Student: The target is a nucleoside diphosphate kinase-like protein from the Patescibacteria group, or perhaps one domain of it. The binder is a small three-helix protein of 74 residues. These are the starting sequences.
Target sequence: MSIEDRLTRGIEIKETIPKAEIAFAFLKPDSLDDLPEIEKILNEHGLEIIYQEKVRLSGQTVDEIYKESKGEHFYEAMKGYLTKNDVIVLLVGGPGHEAQKTLLSLKKDGGKNGIIREKFQKIPPVSRETMDLWQKGEHPQQDQVSVIITQKNVMHTADSTEEALNSLKLILGPKFEGMKKKGNLPAELWDLFDDENKKQEL
Starting binder: SKKYKELMDLFEIFEKRKDHPLFSKEYEQVKALAEKVVAKGGELTPEDEKELEELRDKNYKNMLKFLKEVSNRL

Backbone model:
Amino acid sequence: MSIEDRLTRGIEIKETIPKAEIAFAFLKPDSLDDLPEIEKILNEHGLEIIYQEKVRLSGQTVDEIYKESKGEHFYEAMKGYLTKNDVIVLLVGGPGHEAQKTLLSLKKDGGKNGIIREKFQKIPPVSRETMDLWQKGEHPQQDQVSVIITQKNVMHTADSTEEALNSLKLILGPKFEGMKKKGNLPAELWDLFDDENKKQEL
Amino acid sequence: SKKYKELMDLFEIFEKRKDHPLFSKEYEQVKALAEKVVAKGGELTPEDEKELEELRDKNYKNMLKFLKEVSNRL
Repeated sequence: MSIEDRLTRGIEIKETIPKAEIAFAFLKPDSLDDLPEIEKILNEHGLEIIYQEKVRLSGQTVDEIYKESKGEHFYEAMKGYLTKNDVIVLLVGGPGHEAQKTLLSLKKDGGKNGIIREKFQKIPPVSRETMDLWQKGEHPQQDQVSVIITQKNVMHTADSTEEALNSLKLILGPKFEGMKKKGNLPAELWDLFDDENKKQEL
Repeated sequence: SKKYKELMDLFEIFEKRKDHPLFSKEYEQVKALAEKVVAKGGELTPEDEKELEELRDKNYKNMLKFLKEVSNRL
């Protein structure tokens, strides 16, 4: 569903979206078909998908998003998986909510409406023997197991609004800058990718 | 022996995460077991083998919990 489609349905967004009311996630390559059911869960919790796009992440983008994992033995396998397959990037809105905190909670926590990872993760936990070999870097299918363990887990989300904004700028910024220059950017997104790092006075 | 190698492998696994709250208690248990077995010349008694199996199971459960609860980097 495009931003334009949502806007033509009478969503009134006249100014910039407050930073606290936006969030970032992406669906992992093996979970793209779950988007309709995931969206339903988001809507039930006051969140909505403002923009979605199927993209192929660059190596540089993966390195930035996953910078804390770069030293791990599984890193190159997960980077390969994320750069060689499509993901769906989500710009999530949460009017009246702390959107990123809410989204992170839905990914991890099991409320009465379920936990996104628990509901949609397709591959059962690996056996103890597989885990033992993988932790030592000695599994015959080490790369495949690394992908299963670290990336076939439905969805990545930012941990904070700051991380969400940085990730959105990194992945979508080039597209939105082009749309902004041509006057094609919806009004609610005009300042999302502005240079907010500079101090502004009224 | 095979059990000795399994114990040393498990010790290395816990040592990598010894400061993490999910692993730190069991790290001390694995270390104590490893030191005891080394002092005995590398032989595990049946009681040592039972303790090793319990610690392997704890490592597995702790890793599953870690991957589920703290994996924003994943």
What is the target, and what does its site look like?

Tutor: Nucleoside diphosphate kinases move phosphate groups between nucleotides. The site here is mostly helical and mixed in character. The target offers basic residues (K107, K108, R117, R128, K136), acidic ones (E68, E72, D132) and greasy ones (F74, M131, I149). The binder's helix 3 covers most of this, while its helix 1 reaches K136 and Q135. Everything we discuss, structures and outcomes alike, is a structure model's expectation, not a measurement, and real binding may differ.

Student: The first step makes two replacements, D9Q and L74Y. On the binder's helix 1, D9 packs against the target's K136 and forms a salt bridge with it. L74, at the binder's tail end, packs on F74 and T150, and its backbone hydrogen-bonds to K28, Y66 and Q151. Is this variant a stronger binder than the template, or a weaker one?

Tutor: A much weaker one, by prediction, so the template stays as it was. The model finds no reliable placement for the variant, so no new contacts can be read. Q9 has no charge to offer K136, which may contribute, but the two replacements can't be separated.

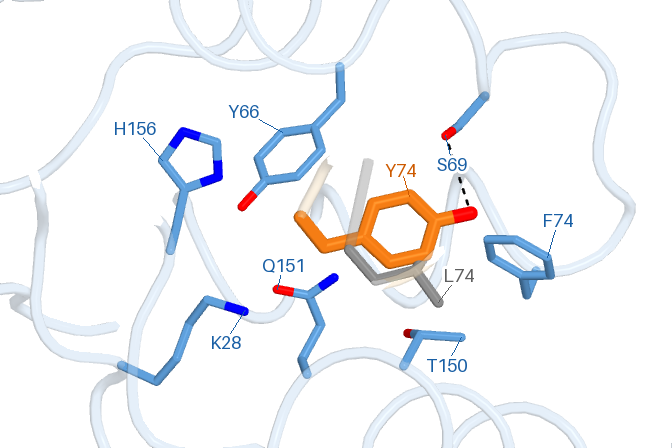
L74Y, with the old side chain in gray, the new one in orange and the target's K28, Y66, F74 and T150 in blue. Dashes in these pictures mark polar contacts in a single prediction; some don't hold up in repeat predictions, and the text doesn't count them.

Student: Next is E43K, in a binder loop where E43 has no steady contact with the target. Is it an improvement?

Tutor: No, the prediction is a step backward, and E43 stays. K43 doesn't reach the target either, so the contacts don't explain the result.

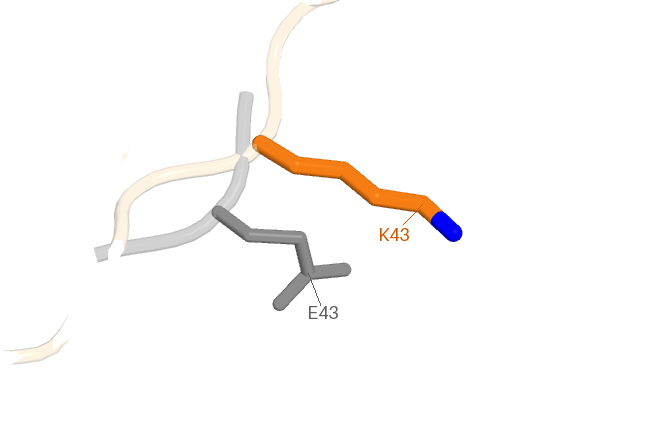
E43K, in a binder loop with no target residue close enough to draw.

Student: Now F66Y, on helix 3. F66 has no steady contact with the target. Is binding tightened or loosened?

Tutor: Tightened, the model expects, and F66Y joins the template. Y66 now packs on the target's E72 and hydrogen-bonds to it. The likely reason is the added hydroxyl, which gives a polar partner to an acidic residue.

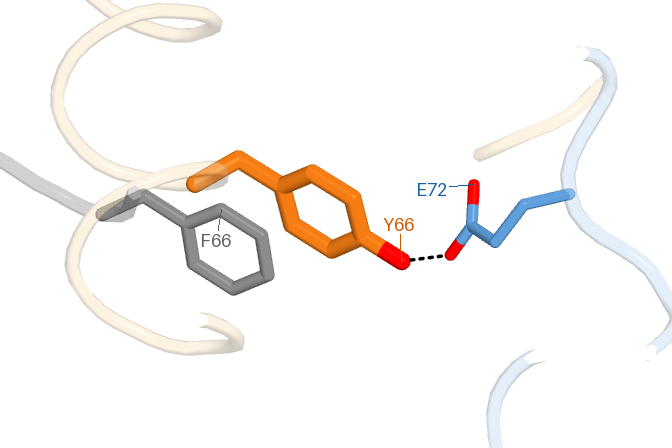
F66Y, beside the target's E72.

Student: The next step combines I13F, Q29E and V38I. I13, on helix 1, packs on the target's Q135; Q29 and V38, on helix 2, touch nothing on the target. Stronger or weaker than the template?

Tutor: Weaker, as modelled, so none of the three is kept. F13 still packs on Q135, and E29 and I38 make no target contact. Elsewhere, binder R17 loses its salt bridge with the target's E72, and binder L64 no longer packs on M131. Those losses may account for the drop, though not for which replacement caused it.

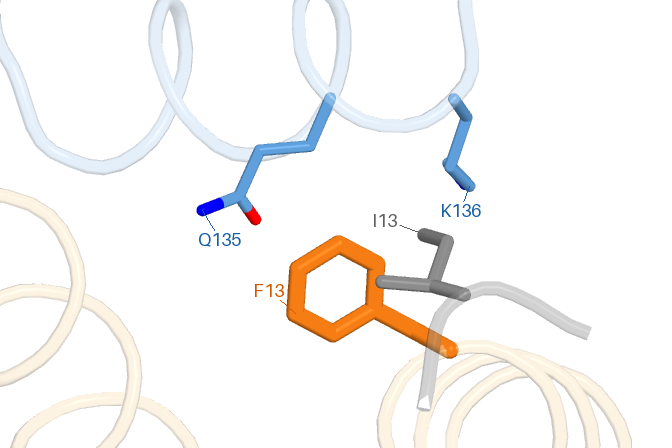
I13F, near the target's Q135 and K136.

Student: What about I13H, K68L and R73H together? I13 packs on Q135, K68 has no steady contact, and R73, near the end of helix 3, packs on the target's E68 and forms a salt bridge with it. Is that an improvement?

Tutor: No, it's predicted to be a step backward, and the template is unchanged. There are gains: H13 packs on Q135 and K136, L68 packs on G111 and K112, and H73 hydrogen-bonds to E68 and D159. But R17's salt bridge and Y66's hydrogen bond, both to the target's E72, disappear. Losing two polar links to one acidic residue plausibly outweighs the gains.

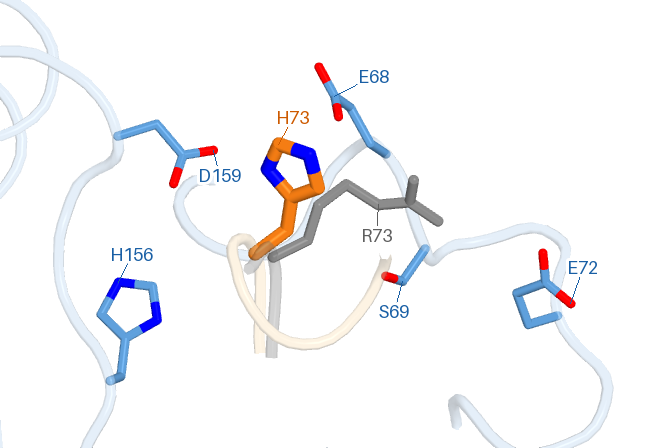
R73H, with the target's E68, E72 and D159.

Student: The next step has I13F, R17M and Q29E. I13 packs on Q135, R17 holds its salt bridge with E72, and Q29 touches nothing. Is binding tightened or loosened?

Tutor: Seemingly neither; the computed result is on par, and the template stands. F13 keeps the packing on Q135, while M17 and E29 make no steady target contact. M17 can't form R17's salt bridge, so something else probably compensates, but the contacts don't show what.

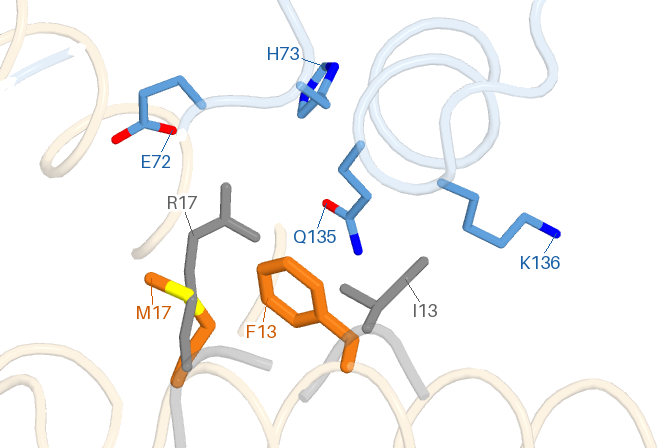
I13F and R17M, with the target's E72, Q135 and K136.

Student: Then I13F alone, again replacing an isoleucine that packs on Q135. Stronger or weaker?

Tutor: Far weaker, according to the model, so I13 stays. F13 still packs on Q135, but three contacts vanish elsewhere: D9's packing on K136, R17's salt bridge with E72 and N59's hydrogen bond to Q135. The larger ring may be disturbing its neighbors while R17 is in place, since the trio that included R17M held level.

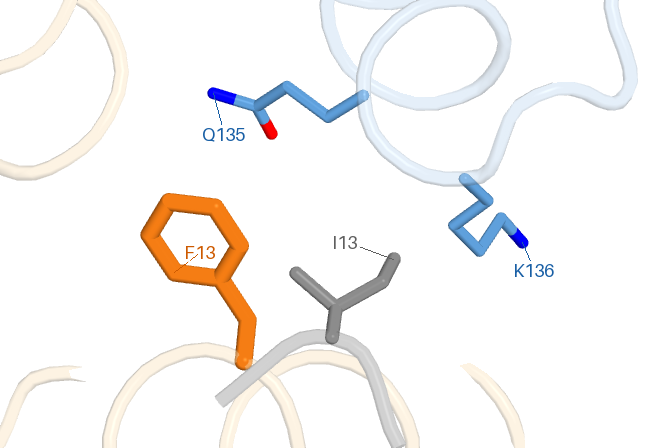
I13F as a single replacement, near the target's Q135 and K136.

Student: Now D9T, N72D and R73Q. D9 pairs with K136 and R73 with E68. N72, on helix 3, packs on the target's K108, and its backbone hydrogen-bonds to K107. An improvement?

Tutor: No, a large step backward is predicted, and nothing is carried forward. The model gives no trustworthy pose, so new contacts can't be described. T9 and Q73 each give up a charge that faced an opposite one, a plausible reason, but the step doesn't isolate either.

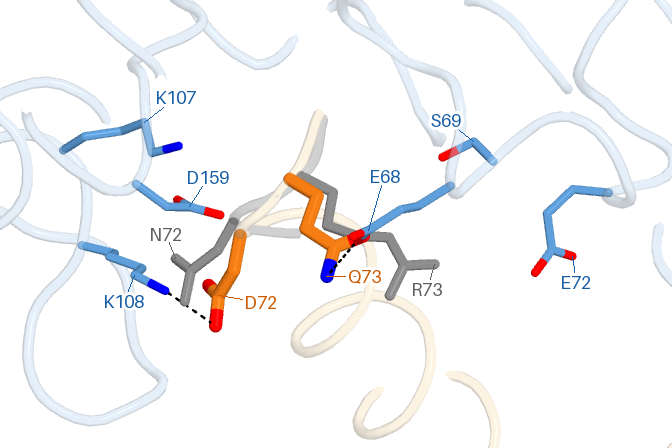
N72D and R73Q, with the target's E68, K107 and K108.

Student: Next, Y60G, in the middle of helix 3. Y60 packs on the target's S127, R128 and M131, and its side chain hydrogen-bonds to the backbone of V126. Tightened or loosened?

Tutor: Loosened severely, by prediction, and Y60 stays. No dependable pose remains. This replacement is alone, so the loss belongs to it: glycine has no side chain to do any of tyrosine's work.

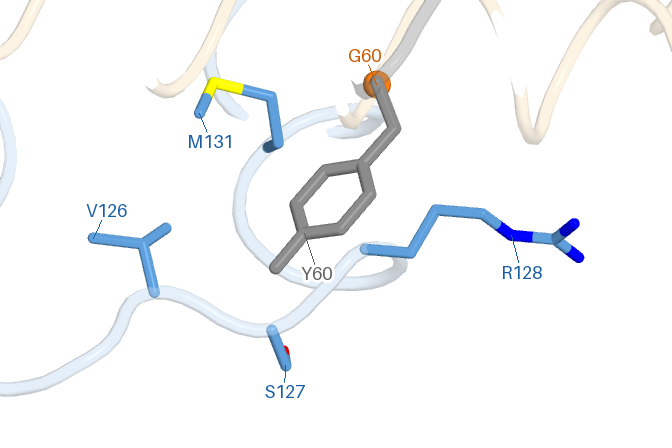
Y60G laid onto the earlier design's pose, with the target's V126, S127, R128 and M131.

Student: Would leucine do there? This step makes Y60L with E26H and K40N, both on helix 2 and both at positions without steady target contact. Stronger or weaker?

Tutor: Much weaker, the model expects, so the template is untouched. Again there is no reliable pose. Leucine is greasy but can't make tyrosine's hydrogen bond, which may matter, though the other two replacements cloud the point.

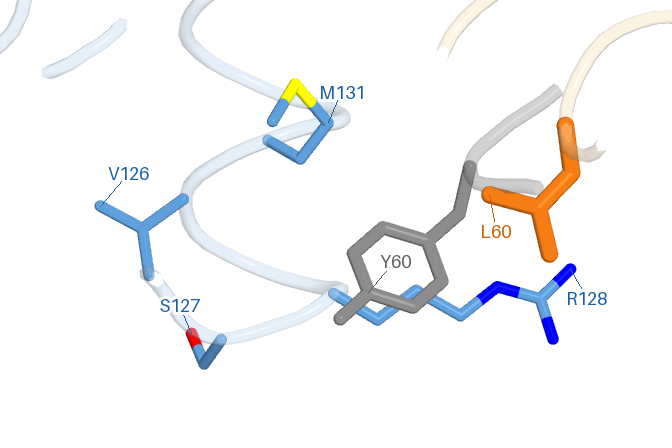
Y60L, with the target's V126, S127, R128 and M131.

Student: Then E53Q, S71E and R73H, all on helix 3. E53 forms a salt bridge with the target's R128, S71's backbone hydrogen-bonds to R117, and R73 pairs with E68. Is it an improvement?

Tutor: No, it's a big step backward in the prediction, and all three are dropped. The pose is too uncertain to read. Q53 lacks the charge that met R128, one possible cause among three.

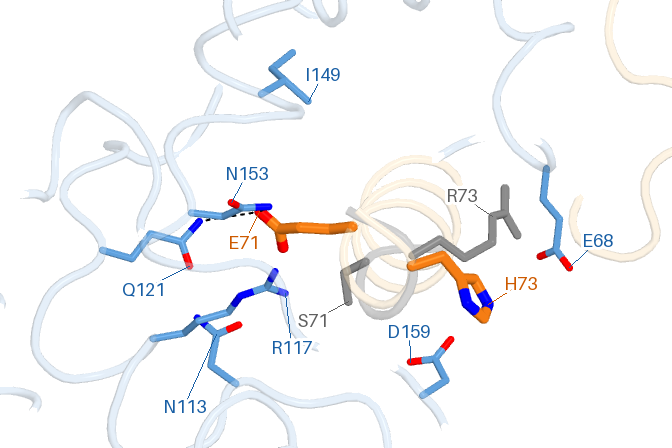
S71E and R73H, with the target's E68, R117 and D159.

Student: I13F and R17M return, this time with V70I. I13 packs on Q135, R17 bridges to E72, and V70, on helix 3, has no steady target contact. Tightened or loosened?

Tutor: Tightened, by the model's reckoning, and all three replacements enter the template. F13 packs on Q135, M17 touches nothing steadily, and I70 now packs on the target's F74. Isoleucine's extra bulk probably helps it reach that ring, but the credit belongs to the set.

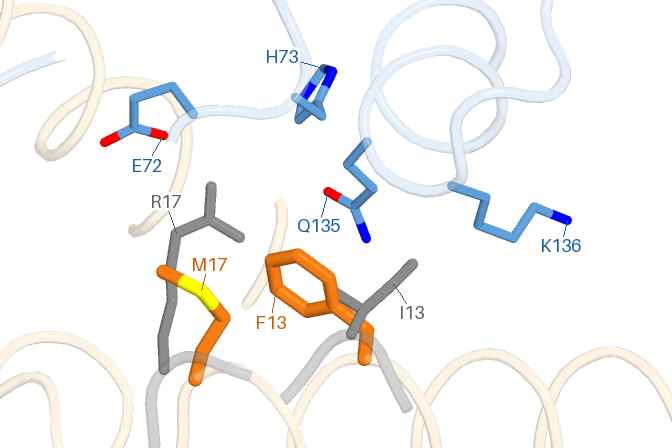
I13F and R17M, with the target's E72, Q135 and K136.

Student: From this template, the next step makes D9A, F13R and L74A. D9 pairs with K136 and F13 packs on Q135. L74 packs on Y66, F74 and T150, with backbone hydrogen bonds to K28 and Y66. Stronger or weaker?

Tutor: Far weaker, as predicted, so D9, F13 and L74 remain. No confident placement survives. A9 can't pair with K136, and that may be part of it, but three changes came together.

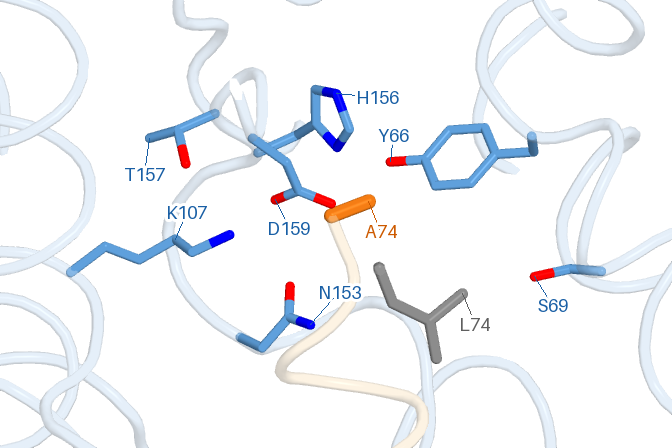
L74A laid onto the earlier design's pose, with the target's Y66 among the residues drawn.

Student: E43K comes back on the newer template, where E43 still has no steady target contact. An improvement now?

Tutor: No, it's computed to be on par, and the template keeps E43. K43 makes no steady contact, and the one shift is that binder D9 now lies close to the target's E138, a like charge. The contacts don't say why the replacement did worse on the original background.

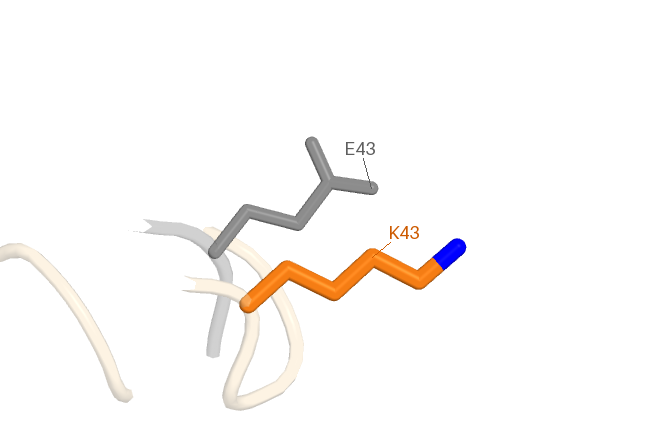
E43K on the newer template, with no target residue close enough to draw.

Student: Next, K3E and F14N, both on helix 1 and neither position in steady contact with the target. Tightened or loosened?

Tutor: Loosened badly, the prediction says, and neither is kept. E3 and N14 don't touch the target either. F14 may instead help hold the binder's own helices together, a job for which polar asparagine is poorly suited.

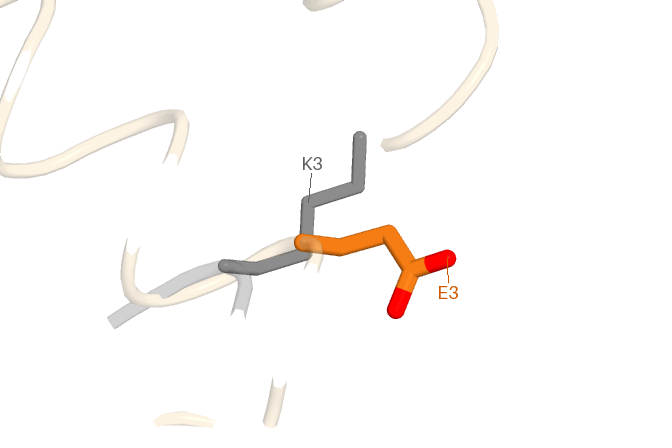
K3E, on helix 1 with no target residue close enough to draw.

Student: K3E also appears with N72D. K3 touches nothing on the target, while N72 packs on K108 and its backbone hydrogen-bonds to K107. Stronger or weaker than the template?

Tutor: Stronger, by prediction, and both replacements are carried forward. E3 still makes no target contact, and D72 keeps the contacts N72 had. An acidic side chain beside two lysines is a likely benefit, but the pair wasn't split. K3E's presence here also makes F14N the likelier culprit in the previous step.

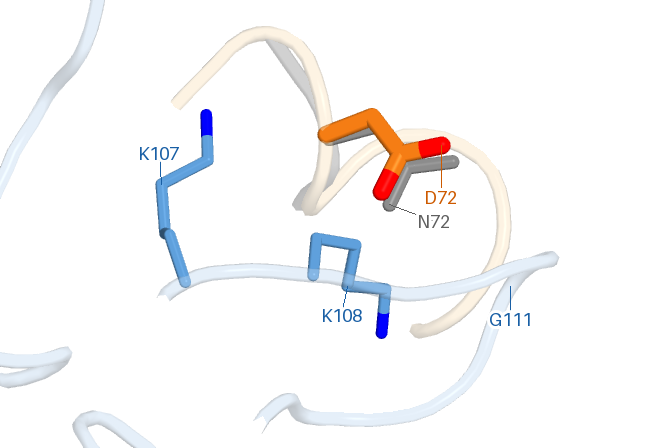
N72D, with the target's K107, K108 and G111.

Student: So which design is the overall best?

Tutor: This one, predicted to bind far more strongly than the start. It carries K3E, I13F, R17M, F66Y, V70I and N72D.
Final binder: SKEYKELMDLFEFFEKMKDHPLFSKEYEQVKALAEKVVAKGGELTPEDEKELEELRDKNYKNMLKYLKEISDRL

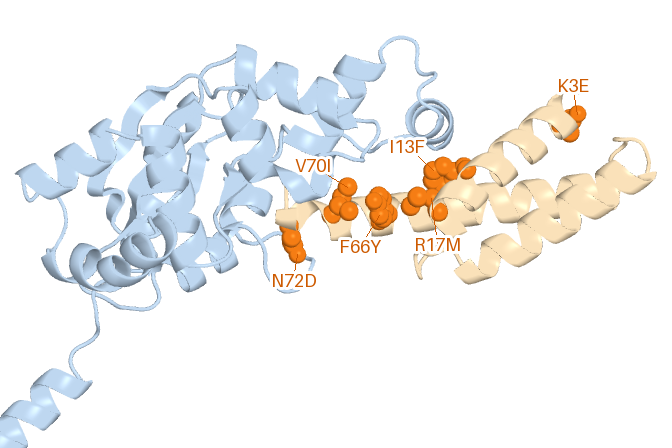
The whole final complex, with the target in pale blue, the binder in pale orange and the side chains that differ from the start as orange spheres.

Student: What does this target want from a binder?

Tutor: The predictions favor a helix 3 that matches the target's mixed surface. Y60 is the clearest anchor: glycine alone ruins the prediction, and leucine fails in company, so keep the tyrosine. Acids suit the basic patches: D9 at K136, E53 and D57 at R128, and probably D72 near K107 and K108. Every variant that changes D9 collapses, though always alongside other replacements.

Near the target's acidic E68 and E72, Y66 is a clear gain and R73 looks worth keeping, though its replacements were never tested alone. Greasy side chains suit the greasy spots: L64 and L67 at M131, I70 at F74, and L74 at F74 too, where tyrosine and alanine both appear in failed combinations.

Position 13 depends on its surroundings. Phenylalanine fails alone but is accepted in sets that include R17M, so test such positions together. Avoid stripping charge from paired residues, and be wary of polar replacements at F14, even though it never touches the target.